Designing a minibinder against an HPt domain-containing protein

The target is an HPt domain-containing protein from Alphaproteobacteria.

Target sequence: MIQPRVDAKSRALDGLRQAVDTLRPYLTTPDEQANLYLIDEAAARLAQPVQAGFSGLMDFDASRLSHLLEITGPDLAVELLARLTEDLTATQEKLDQGAATADWKRLREGSHVLISLSGSVGAMSLQTMAENLNAIAHRQESDALSTLMPPLAAELVSLIELIRATQPPNSAYR

Starting binder sequence: SREEEIVREALELAGFEDFELEDDDDSVYVISNGDEIAEIFKDQMGSGFFAFTPRPDPDDPATRINIFTRIKDGELNVVVFN

Every structure here is computed, and every verdict on binding comes from a predicted score for the interface, not a measurement.

What does Phe41Asn do in the binder's third strand, where the ring rests against the target's Glu109, His112 and Val113? It is predicted to be neutral, and the starting design remains the current lead. Asparagine only grazes His112 and Val113, so the ring's packing seems dispensable here.

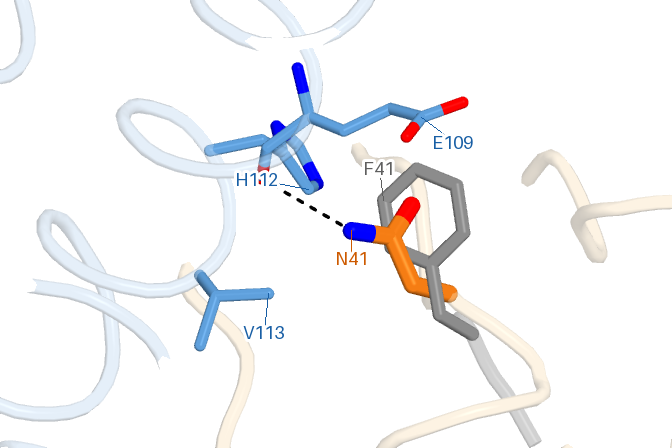
Phe41Asn beside target Glu109, His112 and Val113, with the old side chain gray, the new one orange and target residues blue. The close-ups each come from a single predicted structure, whose polar contacts are dashed; the text follows the consensus of the predictions, so the two can differ.

Glu39, in the same strand, has a backbone hydrogen bond to target His112, while Asp43, in the binder's second helix, has no lasting contact. How does Glu39Asp with Asp43Ser fare? The pair is inferior by the score and is dropped. No reliable bound structure emerges, and neither mutation can be blamed alone.

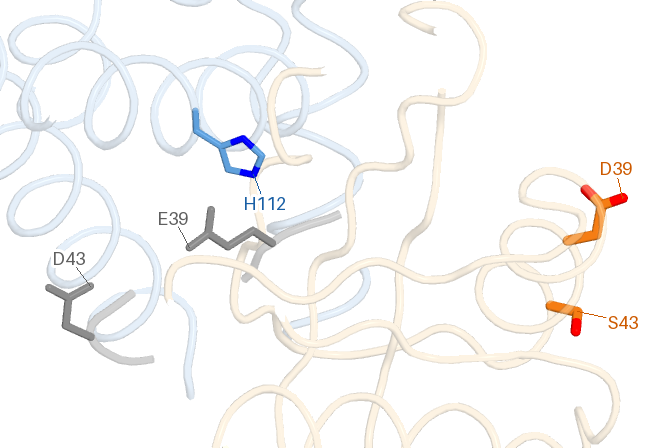
Glu39Asp and Asp43Ser, overlaid on the earlier pose near target His112.

What about Phe68Ile, in the fifth strand, where the ring meets target Leu68 and Leu80? This mutation is predicted to be deleterious. The binding pose is uncertain, but a shorter, branched side chain may fail to span the two leucines.

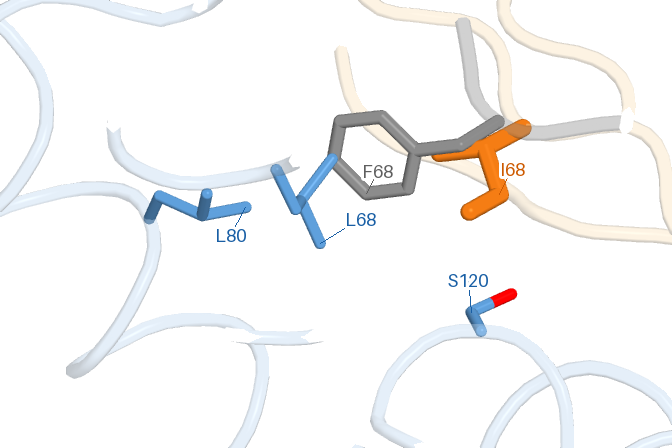
Phe68Ile with target Leu68, Leu80 and Ser120.

On that strand, Asn66 lies against target Gly119 and hydrogen bonds to Gln127. What follows from Asn66Thr? The variant scores as inferior and cannot be placed with confidence. Threonine may hold its polar group too near the backbone to reach Gln127.

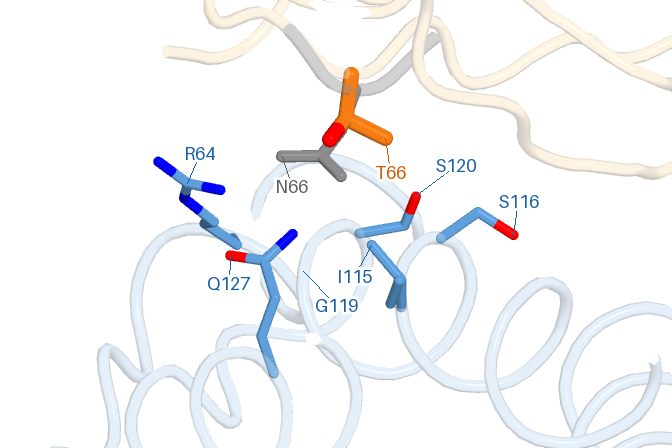
Asn66Thr, overlaid on the earlier pose near target Gly119 and Gln127.

The binder's Phe52, in strand four, brushes target Ser116, and its Lys72, in strand five, leans on target Leu76. How do Phe52Tyr and Lys72His do together? They are predicted to be deleterious, so the starting design still leads. Without a dependable pose or separate mutations, the cause stays open.

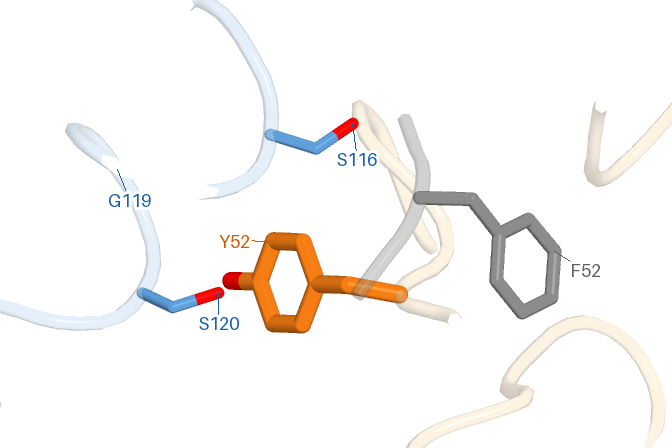
Phe52Tyr with target Ser116, Gly119 and Ser120.

Gly46, in the binder's second helix, scarcely reaches target Arg83. What happens with Gly46Arg? It is far superior by the score and becomes the current lead. The arginine forms a salt bridge with target Asp87, and binder Gln44 gains packing against target Val113. These gains may outweigh repulsion from the nearby Arg83.

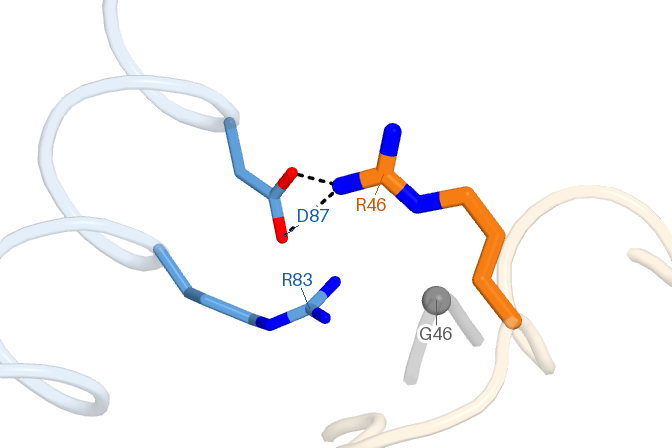
Gly46Arg with target Arg83 and Asp87.

And Val79Ala, in the sixth strand, where valine sits against target Leu68 and Ile71? This round is predicted to be beneficial, and the mutation is kept. Alanine only skims target His67, Leu68 and Ile71, but binder Phe49 now reaches target Glu79. Less bulk perhaps lets the sheet settle differently against the target's helices.

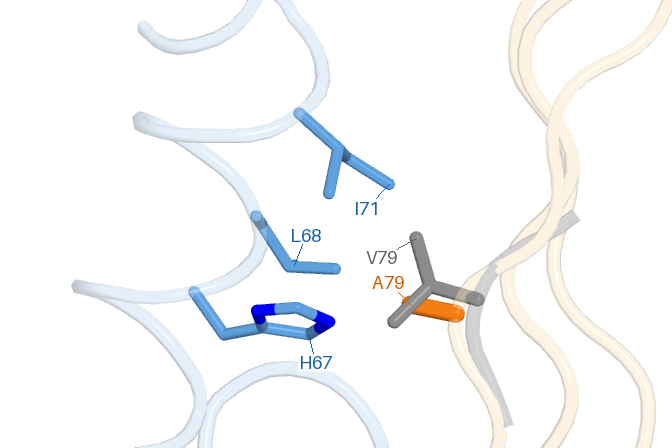
Val79Ala with target His67, Leu68 and Ile71.

Binder Phe68 now touches target Ser120 as well as Leu68 and Leu80. What does Phe68Ile do in this setting? It is predicted to be strongly deleterious and is discarded, again without a trustworthy pose. Losses in two backgrounds suggest that this hydrophobic patch needs the ring's size and flat shape.

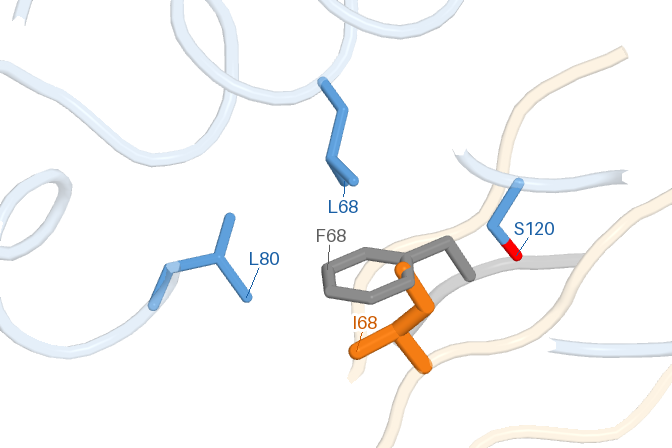
Phe68Ile among target Leu68, Leu80 and Ser120.

Binder Glu39 still has its backbone bond to target His112, and Arg70, in strand five, hydrogen bonds to the backbone of target Thr72. What comes of Glu39Lys with Arg70Phe? By the score the pair is far superior, and both enter the current lead. Lys39 retains the backbone bond, while Phe70 nestles against target Ile71, Thr72 and Leu76. Binder Phe49 also reaches Leu76, and binder Lys72 gains a hydrogen bond to the Ile71 backbone and packing against Thr72. Covering a largely nonpolar patch with a ring plausibly helps, but this round cannot divide the credit.

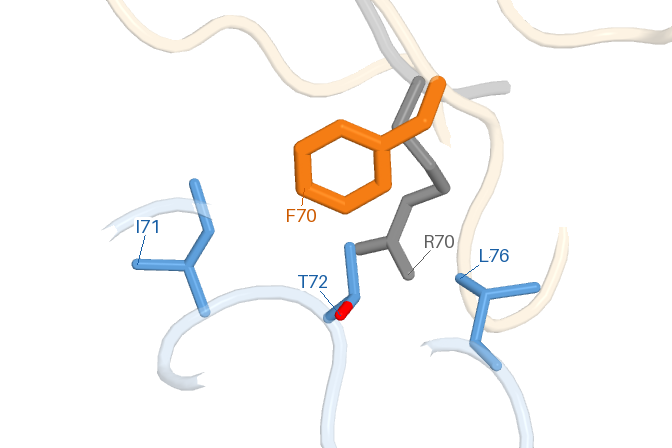
Arg70Phe with target Ile71, Thr72 and Leu76.

What if Lys39Glu, at the backbone bond to target His112, comes with Phe52Gly, at the light contact with target Ser116? The result is far inferior by the score, has no reliable pose and is set aside. Glycine may loosen the fourth strand, the charge reversal may matter, or both.

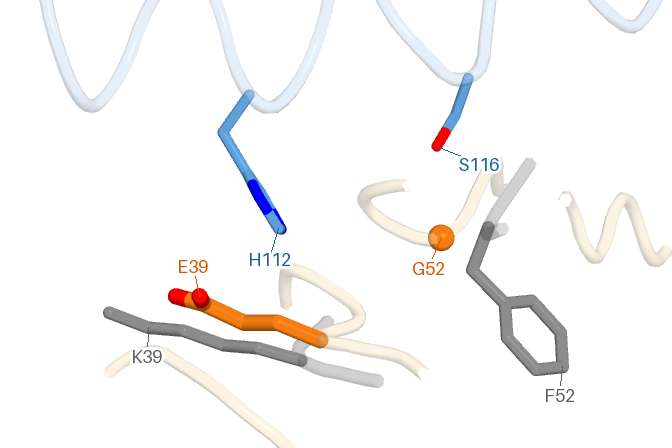
Lys39Glu and Phe52Gly, overlaid on the earlier pose near target His112 and Ser116.

Arg55, in a binder loop, just grazes target Glu131, while binder Asn66 meets target Gly119 and Gln127. How do Arg55Tyr and Asn66Asp fare? Together they are predicted to be beneficial, and both are carried forward. Tyr55 lies against Glu131 and hydrogen bonds to it. Asp66 preserves the asparagine's contacts and adds a salt bridge to the target's Arg64, though binder Lys72 loses its packing against target Thr72. Unlike threonine, aspartate keeps asparagine's shape, which may suit the site, but either mutation could account for the gain.

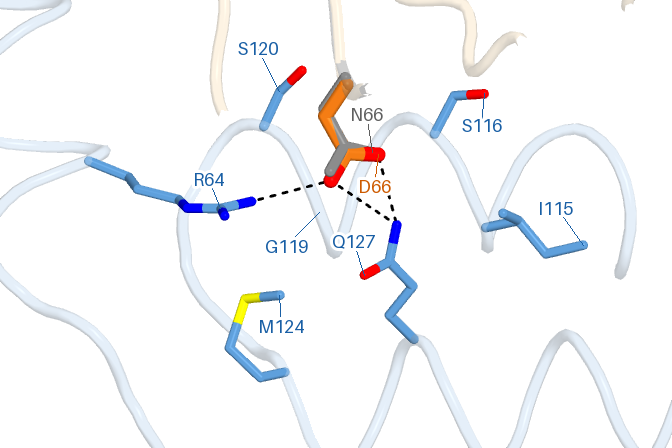
Asn66Asp with target residues including Arg64, Gly119 and Gln127.

Binder Lys72 now hydrogen bonds to the backbone of target Ile71 and Thr72 and rests on Leu76. What is the effect of Lys72Glu? The prediction is strongly deleterious, so lysine stays. The pose is uncertain, but a carboxylate cannot donate hydrogen bonds to backbone carbonyls, which could explain the loss.

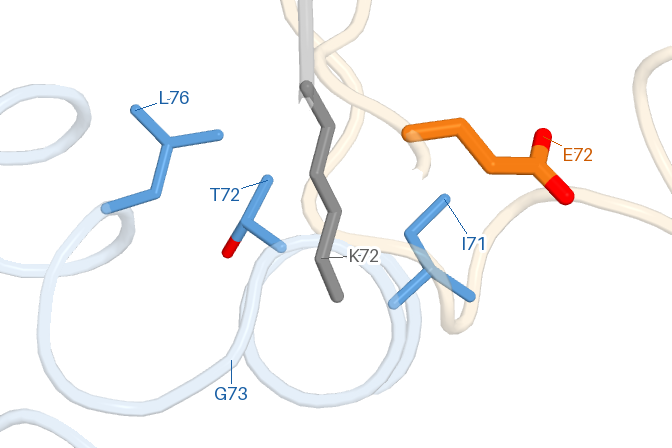
Lys72Glu, overlaid on the earlier pose near target Ile71, Thr72, Gly73 and Leu76.

How about Phe70Tyr, which adds a hydroxyl to the ring covering target Ile71, Thr72 and Leu76? It scores as far inferior to the current lead, with no dependable placement. Polar arginine was accommodated here earlier, so the trouble may be a rigid ring forcing its hydroxyl into a tight spot.

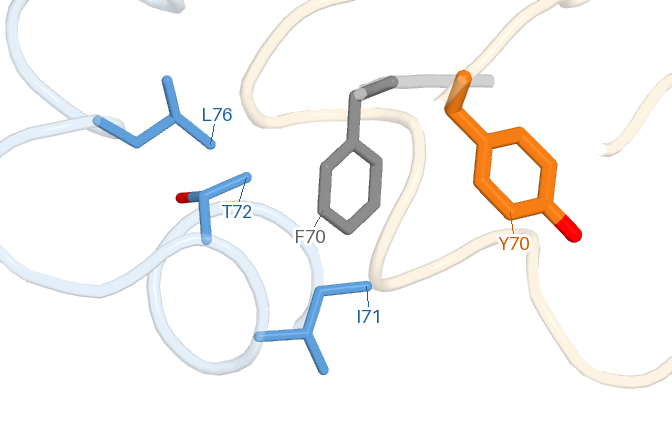
Phe70Tyr, overlaid on the earlier pose near target Ile71, Thr72 and Leu76.

The binder's own Arg64, in a loop, lies along target Gln127 and Glu131, with a hydrogen bond to the first and a salt bridge to the second. What does Arg64Lys do? It is predicted to be neutral and is not adopted. Lysine keeps the packing and salt bridge, suggesting that the hydrogen bond adds little.

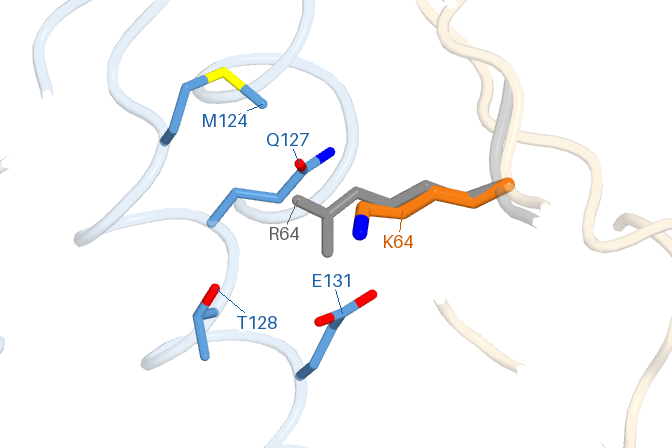
Binder Arg64Lys with target Met124, Gln127, Thr128 and Glu131.

Ile67, in strand five, makes only glancing contact with target Ser120. Where does Ile67Trp rank? It is inferior by the score, and isoleucine stays. Tryptophan likewise only brushes Ser120, but hydrogen bonds vanish between binder Thr53 and target Ser116, and between binder Tyr55 and target Glu131. Instead, Ser116 packs with Thr53 and gains a backbone bond with binder Ala51, while binder Lys72 regains packing against target Thr72. The bulk seems to act indirectly, disturbing contacts elsewhere.

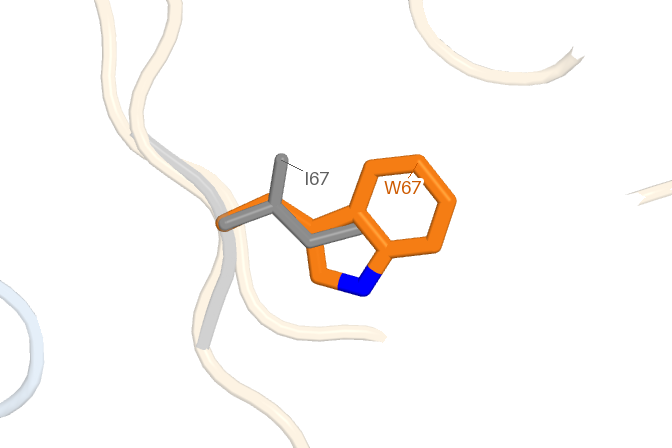
Ile67Trp, with no target residue close enough to be drawn.

What happens with Lys39Arg, at the binder's backbone bond to target His112? The two designs are about level by the score, and the current lead stands. The bond persists, as one might expect of a contact made through the backbone.

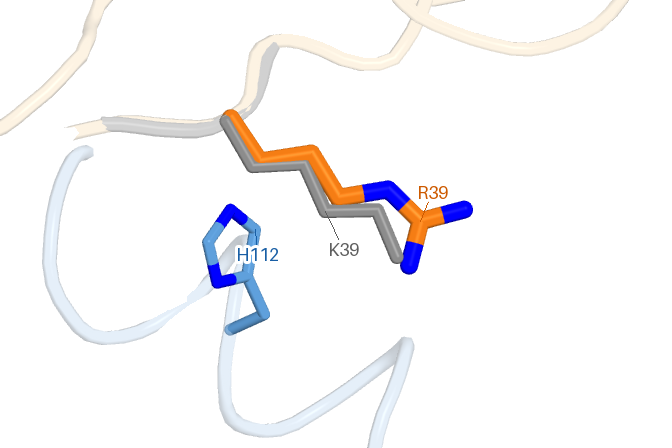
Lys39Arg with target His112.

In the current lead, the helical Arg46 no longer holds a steady contact with the target. What does Arg46Lys change? The predicted effect is neutral, and arginine is retained. Lysine finds no lasting partner either, so the earlier salt bridge to target Asp87 appears inessential by this stage.

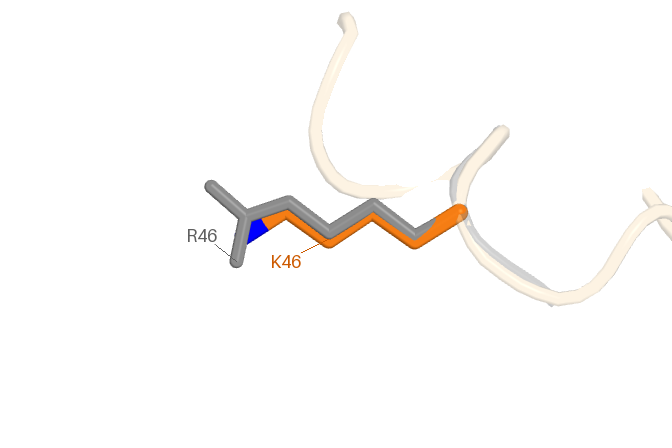
Arg46Lys, with no target residue near enough to show.

Thr53, in a binder loop, touches target Ile115 and hydrogen bonds to Ser116 through both backbone and side chain. How does Thr53Trp fare? It is predicted to be strongly deleterious. Tryptophan makes no stable contact and the binder shifts, parting its Phe41 from target Val113 and its Tyr55 from target Glu131. The large ring probably cannot fit where threonine does.

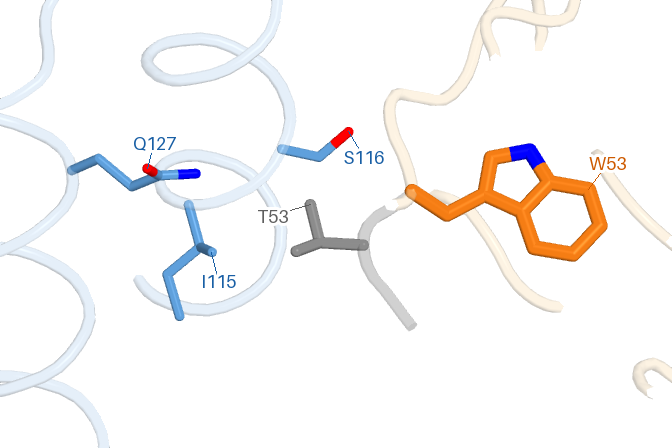
Thr53Trp with target Ile115, Ser116 and Gln127.

The best design overall carries Glu39Lys, Gly46Arg, Arg55Tyr, Asn66Asp, Arg70Phe and Val79Ala. It is far superior to the start by the score, and its interface is predicted with confidence.

Final binder sequence: SREEEIVREALELAGFEDFELEDDDDSVYVISNGDEIAKIFKDQMRSGFFAFTPYPDPDDPATRIDIFTFIKDGELNVAVFN

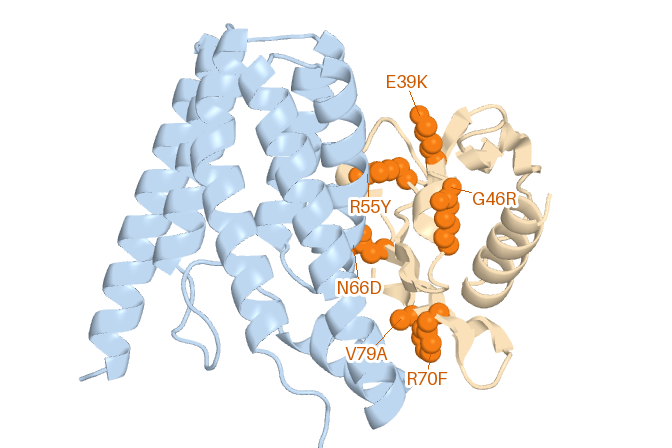
The final complex, with the target pale blue, the binder pale orange and side chains that differ from the start as orange spheres.

Against this target, the predictions favor a binder sheet with an aromatic face: Phe68 on target Leu68 and Leu80, and Phe70 on target Ile71, Thr72 and Leu76. Binder Phe49 and Phe81 extend that face, though neither is varied here, and alanine is preferred to valine at position 79.

Around this face, they favor well-placed polar groups on the binder: a small Thr53 for target Ser116, a hydrogen bond donor in Lys72 for the target's backbone, and, judged only as a pair, Tyr55 for target Glu131 and Asp66 for target Arg64. Lysine and arginine serve about equally at binder positions 39, 46 and 64. The predictions argue against isoleucine at binder position 68, tyrosine at 70, threonine at 66, glutamate at 72, and tryptophan at 53 or 67.